Engineer: The target is an ABC-type transport auxiliary lipoprotein component domain-containing protein from Aquitalea, possibly just one domain of it: MKMRNLARGMCLCAVLLTACTSVPSRFYQLQATSMPGQNQRPGAVLLVEQVTLPAGMDRPQLLLENAEGRPQLQEQDYWTASLSRLLTQAVAGNLAAQLGLSTIYAAPQLSLGRTDLSLQLDIREFRLRHGQGASLAAAWRLVQSASHKVLLQGYFNQQQAVTVPGNAALVAAQQQLLDALSRQIGTEMAAHPDYLHPAA

The starting binder is a nanobody: QVQLQESGGGLVQAGGSLRLSCAASGSVSSNAIMTWYRQAPGKQREWVATMVSPRLIEYASSVEGRFTLSRDNAKNTVYLQMNSLKPEDTAVYYCNLQQIGSNYWGQGTQVTVSS

Folding the sequences together gives this model.
């Protein structure tokens, strides 16, 4: 009787302890990975507009696809901010570093006055596939703010295979793809220095 | 083109420690993913640890708590500190570097843990 009551008490305490313990949340970030040079200079004022995402993609949790391609929301894995904000800031930071320009800003910028250029990104595909990898597809446009004229446009569509288990490797592969997208845009812009340094 | 060179393998008694190095040379991307694998004779290659970023490192459950991955950014080198080694850790350890469009492997370094 004494041992049976002790066993019941230990089982109850064990159940309460497991009910009080929760799986820790994991947080993931996408960010600018290029380091700005010390000699960044002003040029055209460029606003990277808030990146647009496919419907249902801009949520707090990571959205993965299982082996059958069906979306599965990751209840313990979160972005550190909205996905559109993370992508906007990462592209702006990478372009600033690549082009050596101190006048590239990420939306929103409430204190920013007139802009010379606007960069619009429309993400067409953003996939995290466990056991397969990441894919990123985006259409982008560089627009002259005063005239609304499209100066440059392009399309990016790449995949990065990932065989390492875990969500972190998939996010890192997306970071690699995001950096490649930024490099494509920056390379196209660098070929047109008159856009970056307009006449006064 | 990237080249990987592993070093630091050897013979050690069970309970001992070793530190492996993987030095990367060539055009290494700043966002490259560096991973350690191991392969025992007659076994499939086994994932050991991945450095996704300097602050995000993941380990296989068989080595978590015993192995520690770190990086020297200036040298493009990752280190695998292996403590409390067991005979089942005996394998050739391979370094892998993954960047966009490319996947590089080192030649491997032998780790042998005697009982």
């Amino acid at each position: 009787m004494k041992m049976r009551n002790l066993a019941r008490g230990m089982c109850l305490c064990a159940v309460l302890l497991t009910a009080c313990t929760s799986v820790p949340s994991r947080f993931y970030q996408l960010q600018a990975t290029s380091m700005p040079g010390q000699n960044q200079r002003p040029g055209a004022v460029l606003l990277v507009e808030q990146v647009t995402l496919p419907a249902g993609m801009d949520r707090p949790q990571l959205l993965l696809e299982n082996a059958e391609g069906r979306p599965q929301l990751q209840e313990q894995d979160y972005w550190t901010a909205s996905l559109s904000r993370l992508l906007t800031q990462a592209v702006a930071g990478n372009l600033a570093a690549q082009l050596g320009l101190s006048t590239i800003y990420a939306a929103p910028q409430l204190s920013l006055g007139r802009t010379d250029l606007s960069l619009q990104l429309d993400i067409r595909e953003f996939r995290l596939r466990h056991g397969q990898g990441a894919s990123l597809a985006a259409a982008w446009r560089l627009v002259q703010s005063a005239s609304h004229k499209v100066l440059l446009q392009g399309y990016f569509n790449q995949q990065q295979a990932v065989t390492v288990p875990g969500n972190a490797a998939l996010v890192a592969a997306q970071q690699q793809l995001l950096d490649a997208l930024s490099r494509q845009i920056g390379t196209e812009m660098a070929a047109h220095p008159d856009y970056l340094h307009p006449a006064a | 083109q990237v080249q990987l060179q592993e070093s630091g393998g050897g013979l050690v008694q069970a309970g001992g420690s070793l530190r492996l190095s993987c030095a990367a040379s060539g055009s290494v991307s700043s966002n490259a993913i560096m991973t350690w694998y191991r392969q025992a004779p007659g076994k499939q290659r086994e994932w050991v640890a991945t450095m996704v970023s300097p602050r995000l490192i993941e380990y296989a459950s068989s080595v978590e708590g015993r192995f520690t991955l770190s990086r020297d950014n200036a040298k493009n080198t990752v280190y695998l500190q292996m403590n409390s080694l067991k005979p089942e850790d005996t394998a050739v350890y391979y370094c892998n570097l993954q960047q966009i469009g490319s996947n590089y492997w080192g030649q491997g370094t032998q780790v042998t843990v005697s009982s």

How does it sit on the target?

Analyst: All structures and binding outcomes here are computed, not measured. Numbering runs sequentially along each chain, without an antibody scheme.

The nanobody covers a target helix and the strand and loop before it. In CDR1, Asn31 hydrogen-bonds to target Asp179 and, through its backbone, Gln176, while Ile33 rests against target Ala172 and Gln176. Binder Thr35, Trp47 and Thr50 gather around the target loop's Val164, and Val52, Leu56 and Glu58 of CDR2 meet target Ala168. In CDR3, Ile100 lies against target Gln160, Gln176 and Leu177, flanked by hydrogen bonds from binder Gln98 and Gly101.

Engineer: Could Asn31Asp+Ile100Tyr strengthen the binder's predicted hold on the target?

Analyst: No, it is predicted to weaken it. No reliable pose emerges, so the fate of the old helix and strand contacts is unknown. The pair adds a negative charge near target Asp179 and a bulky ring in CDR3, but this variant cannot separate their effects.

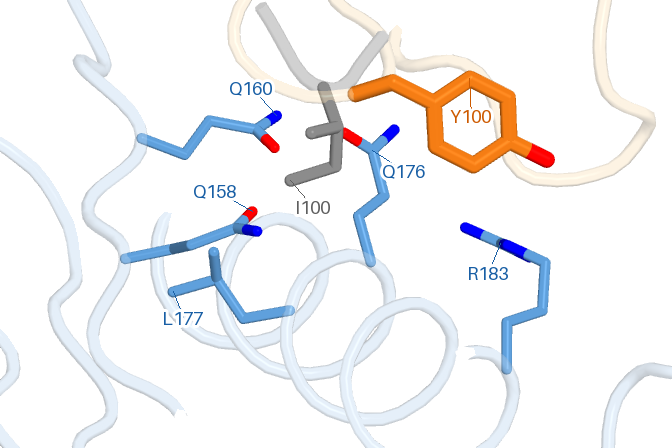
Ile100Tyr, with the old side chain gray, the new one orange, and target Gln158, Gln160, Gln176, Leu177 and Arg183 blue. Each close-up shows one of several predicted models, with close polar atoms joined by dashes; the text counts only contacts that most of the models share.

Engineer: How does Glu58Asp affect the binder's recognition of the target?

Analyst: Recognition is predicted to suffer. Glutamate leans on target Ala168, and aspartate keeps the charge with one carbon less reach. That might cost the contact, but the variant cannot be placed well enough to tell.

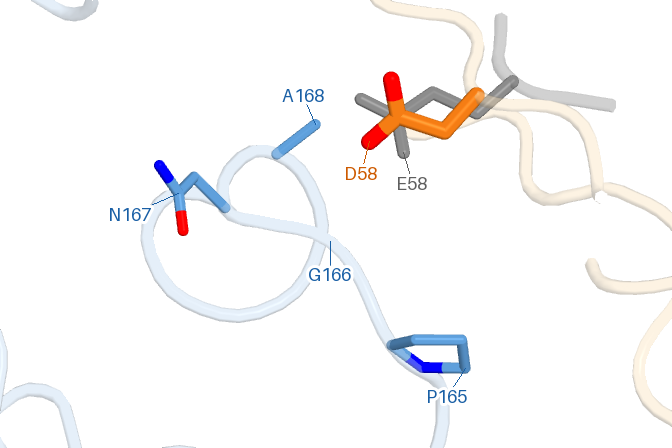
Glu58Asp beside target Pro165, Gly166, Asn167 and Ala168.

Engineer: Is Ile33Tyr+Thr50Val expected to increase affinity?

Analyst: No, a decrease is expected. A large ring replaces the isoleucine against target Ala172 and Gln176, and the threonine beside target Val164 trades its hydroxyl for a methyl. Crowding is conceivable, but the pose is uncertain and neither substitution appears alone.

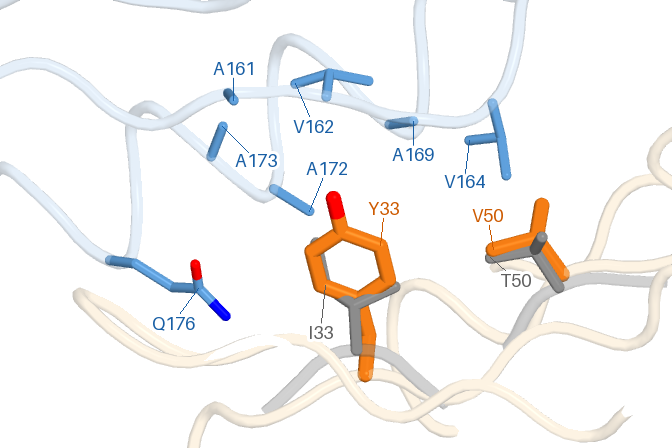
Ile33Tyr+Thr50Val near target Val164, Ala169, Ala172 and Gln176.

Engineer: Could Asn31Asp alone boost predicted binding?

Analyst: No, it is expected to weaken it. Asparagine can donate a hydrogen bond to target Asp179, whereas aspartate would put two negative charges together. Repulsion is a reasonable inference, though there is no dependable pose to show it.

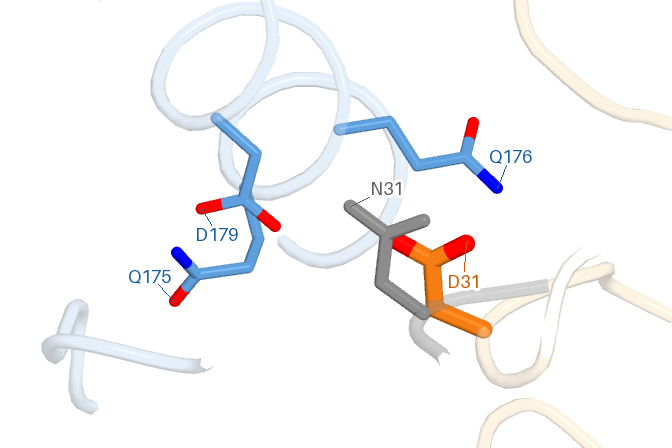
Asn31Asp with target Gln175, Gln176 and Asp179.

Engineer: Can you help me understand what Val52Ile does to recognition?

Analyst: Modelled recognition suffers, so the starting design remains the running best. Valine fits against target Ala168 and Ala172. Alanines let a partner come close to the helix, so an extra carbon may be hard to accommodate, though the variant has no trustworthy pose.

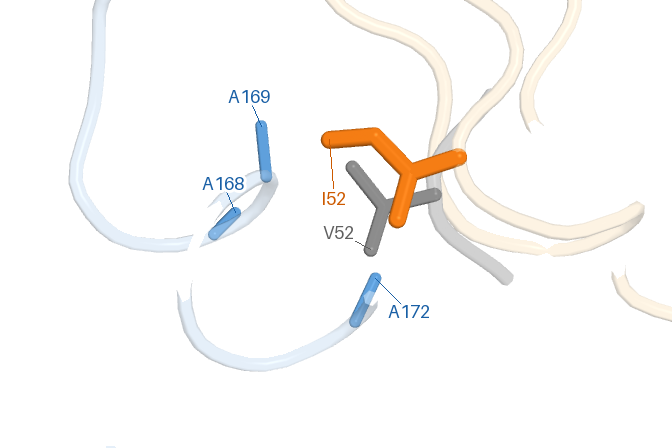
Val52Ile beside target Ala168, Ala169 and Ala172.

Engineer: Is Ile57Gln+Ile100Leu expected to increase affinity?

Analyst: Yes, an increase is expected, and this becomes the running best. Binder position 57, in CDR2, has no lasting target contact before or after, and leucine at 100 meets the same target residues as isoleucine: Gln160, Gln176 and Leu177. Elsewhere, binder Ile33 leaves target Gln176, and binder Thr50 leaves target Val164. These contacts don't explain the gain, and neither substitution can take sole credit.

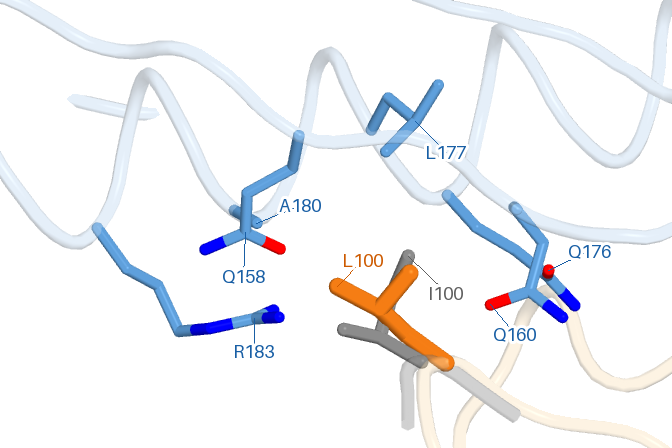
Ile100Leu among target Gln158, Gln160, Gln176, Leu177, Ala180 and Arg183.

Engineer: Could Glu58Asp boost predicted binding on this new background?

Analyst: Yes, it is predicted to boost binding greatly, and it is kept. Where glutamate rests on target Ala168, aspartate forms a salt bridge with target Arg26. The backbone of binder Gln57 also hydrogen-bonds to that arginine, while binder Leu56 leaves target Ala168. The same substitution fares worse in the starting design, so its benefit appears to depend on one or both of the preceding changes.

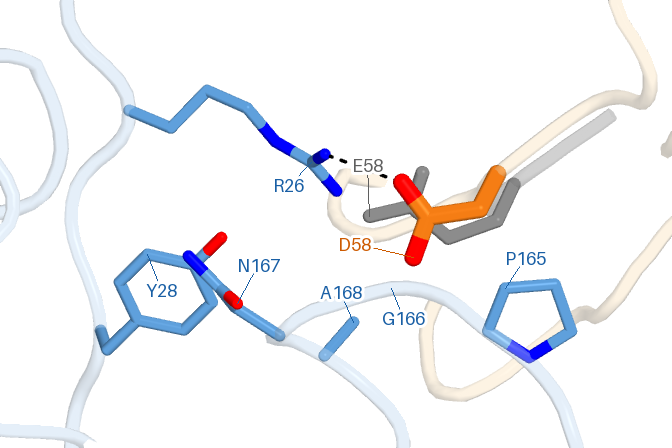
Glu58Asp with target Arg26, Tyr28 and Pro165 through Ala168.

Engineer: What does Ile33Leu+Leu100Tyr do to recognition?

Analyst: It is predicted to suffer badly. Binder Leu33 keeps the contacts that isoleucine now has with target Ala169 and Ala172. At binder position 100, leucine's contact with target Gln160 gives way to tyrosine lying against target Gln176, with a backbone hydrogen bond to it. Binder Thr50 also regains target Val164. Nothing here clearly explains so large a drop, and either substitution could be responsible.

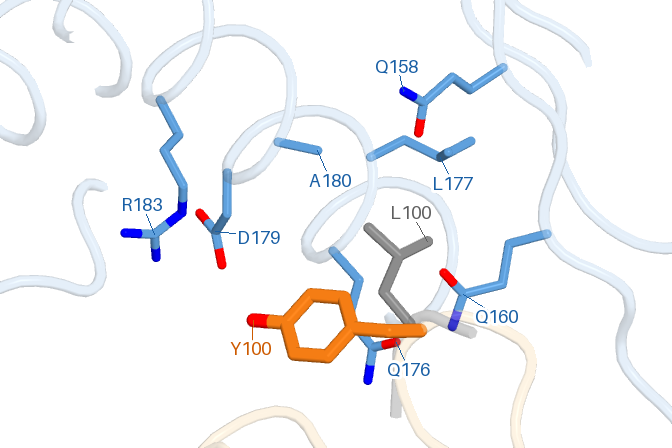
Leu100Tyr near target Gln160, Gln176, Leu177 and Asp179.

Engineer: Is Asn31Ser expected to raise affinity?

Analyst: Yes, an increase is expected, and it joins the running best. Serine keeps the contact with target Gln175 and the backbone hydrogen bond to Gln176, but gives up packing against Gln176 and the bond to Asp179. Meanwhile, binder Leu100 gains a backbone hydrogen bond to target Gln176 and contact with Leu177. A smaller neutral residue may let the loops settle better on the helix.

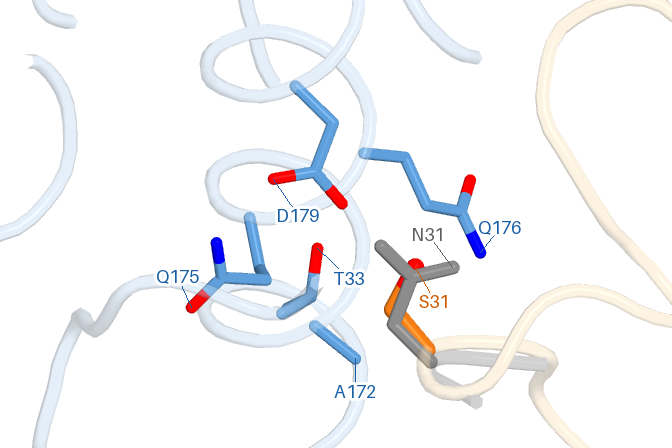
Asn31Ser beside target Thr33, Ala172, Gln175, Gln176 and Asp179.

Engineer: Could Asp58Leu strengthen predicted binding?

Analyst: No, predicted binding falls sharply. Leucine resembles aspartate in shape but has no charge to pair with target Arg26, and no convincing pose remains. This suggests the salt bridge is an important anchor.

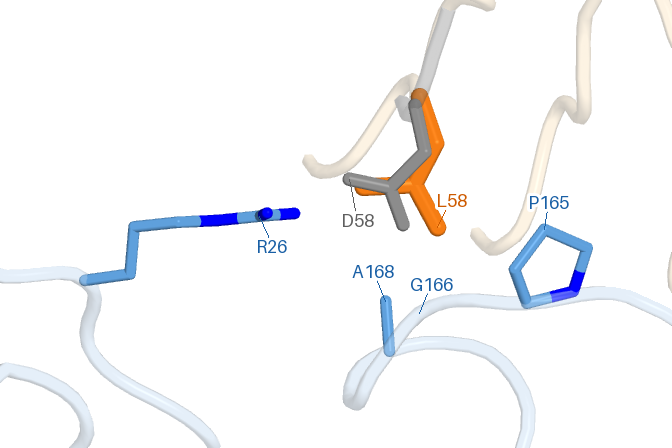
Asp58Leu, overlaid on the earlier design's pose, with target Arg26, Pro165, Gly166 and Ala168.

Engineer: I wonder how Gly101Trp affects recognition.

Analyst: Modelled recognition improves, giving a new running best. Glycine offers only a backbone hydrogen bond to target Gln160. Tryptophan keeps it, lies against target Gln158 and hydrogen-bonds to the backbone of target Gln159. Its broad ring and NH donor seem to suit this strand, apparently outweighing binder Leu100's lost contacts with target Gln160 and Leu177 and its lost bond to Gln176.

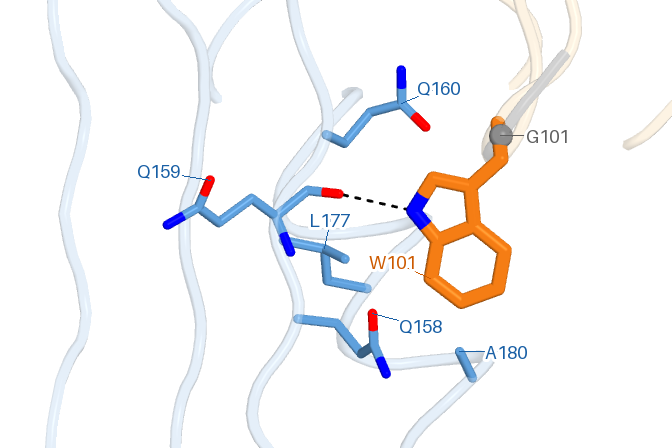
Gly101Trp with target Gln158, Gln159, Gln160, Leu177 and Ala180.

Engineer: Is Leu56Ala expected to increase affinity?

Analyst: No, a decrease is expected. In the running best, leucine sits against target Tyr28, whereas alanine only grazes target Ala168. The backbone bond from binder Gln57 to target Arg26 also disappears. Leucine's nonpolar bulk against the aromatic ring may help hold CDR2 in place.

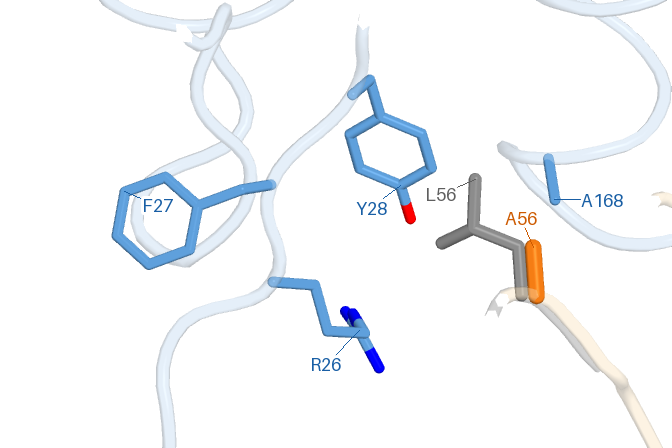
Leu56Ala near target Arg26, Phe27, Tyr28 and Ala168.

Engineer: Could Ser31Thr boost predicted binding?

Analyst: No, binding is predicted to remain about level, so serine stays. Threonine preserves the backbone bond to target Gln176 and swaps contact with target Gln175 for target Thr33, while binder Gln98 loses its own backbone bond to Gln176. Either small hydroxyl side chain seems acceptable.

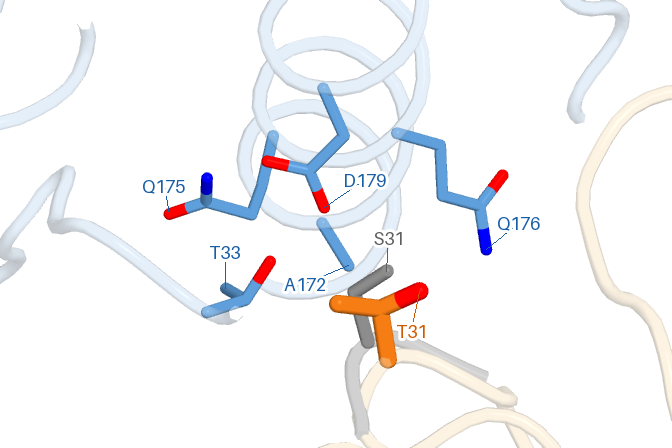
Ser31Thr among target Thr33, Ala172, Gln175, Gln176 and Asp179.

Engineer: What is the effect of Val52Trp on recognition?

Analyst: Predicted recognition suffers greatly. Tryptophan adds target Val164 and Ala169 to valine's contacts with Ala168 and Ala172. Other contacts appear too, including a bond from binder Ser31 to target Asp179. However, binder Ser31, Ile33 and Trp47 lose their packing against target Gln175, Ala169 and Pro165, respectively. Together with Val52Ile, this suggests a tight spot where extra bulk disturbs the surrounding fit.

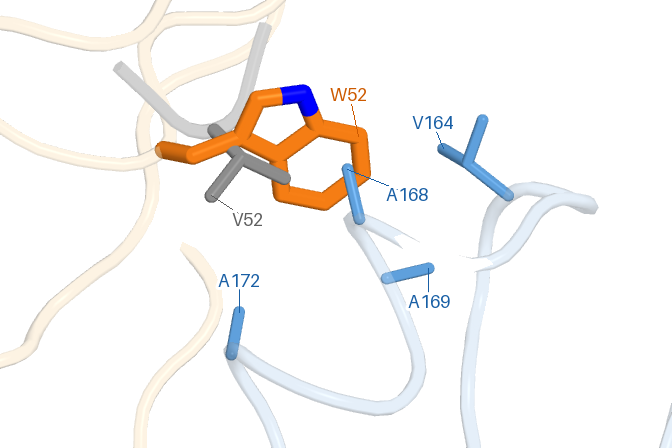
Val52Trp beside target Val164, Ala168, Ala169 and Ala172.

Engineer: Is Ser30Phe expected to increase affinity?

Analyst: No, essentially no change is expected, and it is not kept. This CDR1 serine just brushes target Thr33, while phenylalanine rests against target Gln31 and Thr33. Covering these polar residues with a nonpolar ring may offer little.

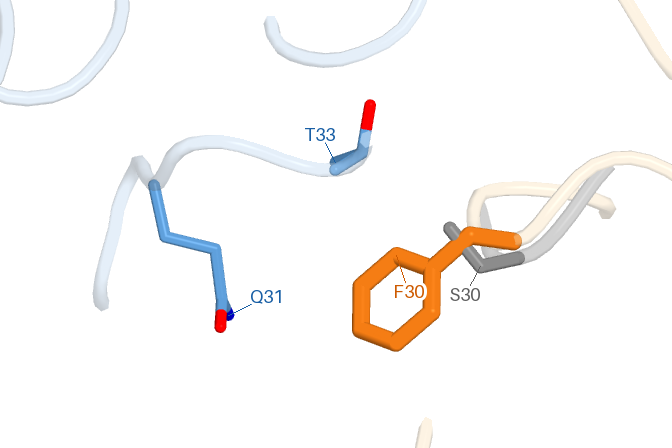
Ser30Phe with target Gln31 and Thr33.

Engineer: Which design is best overall?

Analyst: The one carrying Asn31Ser+Ile57Gln+Glu58Asp+Ile100Leu+Gly101Trp. It is predicted to bind far better than the start, with a confidently modelled interface: QVQLQESGGGLVQAGGSLRLSCAASGSVSSSAIMTWYRQAPGKQREWVATMVSPRLQDYASSVEGRFTLSRDNAKNTVYLQMNSLKPEDTAVYYCNLQQLWSNYWGQGTQVTVSS

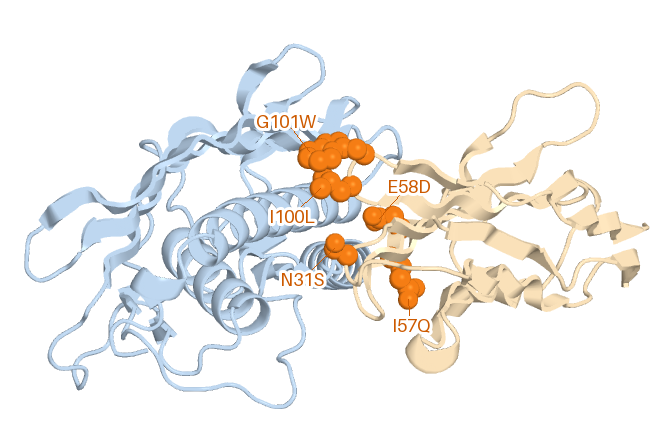
The final complex, with the target pale blue, the binder pale orange, and side chains that differ from the start as orange spheres.

Engineer: What does this target want from a binder?

Analyst: The predictions favor a short acidic side chain at binder position 58 to pair with target Arg26, in a design that already has Gln57 and Leu100. Beside it, they favor leucine at 56 against target Tyr28, and in CDR3, tryptophan at 101 along target Gln158 to Gln160. Facing the helix, they prefer serine or threonine at binder position 31 and compact valine at 52. Binder Ile33, Gln98 and Leu100 complete the helix contacts, and binder Trp47 covers target Val164 and Pro165.

In the binder, the predictions disfavor aspartate at 31, extra bulk at 52, trimming 56 to alanine and replacing the charge at 58 with leucine. Tyrosine at 33 or 100 also warrants caution, although it appears only alongside other substitutions.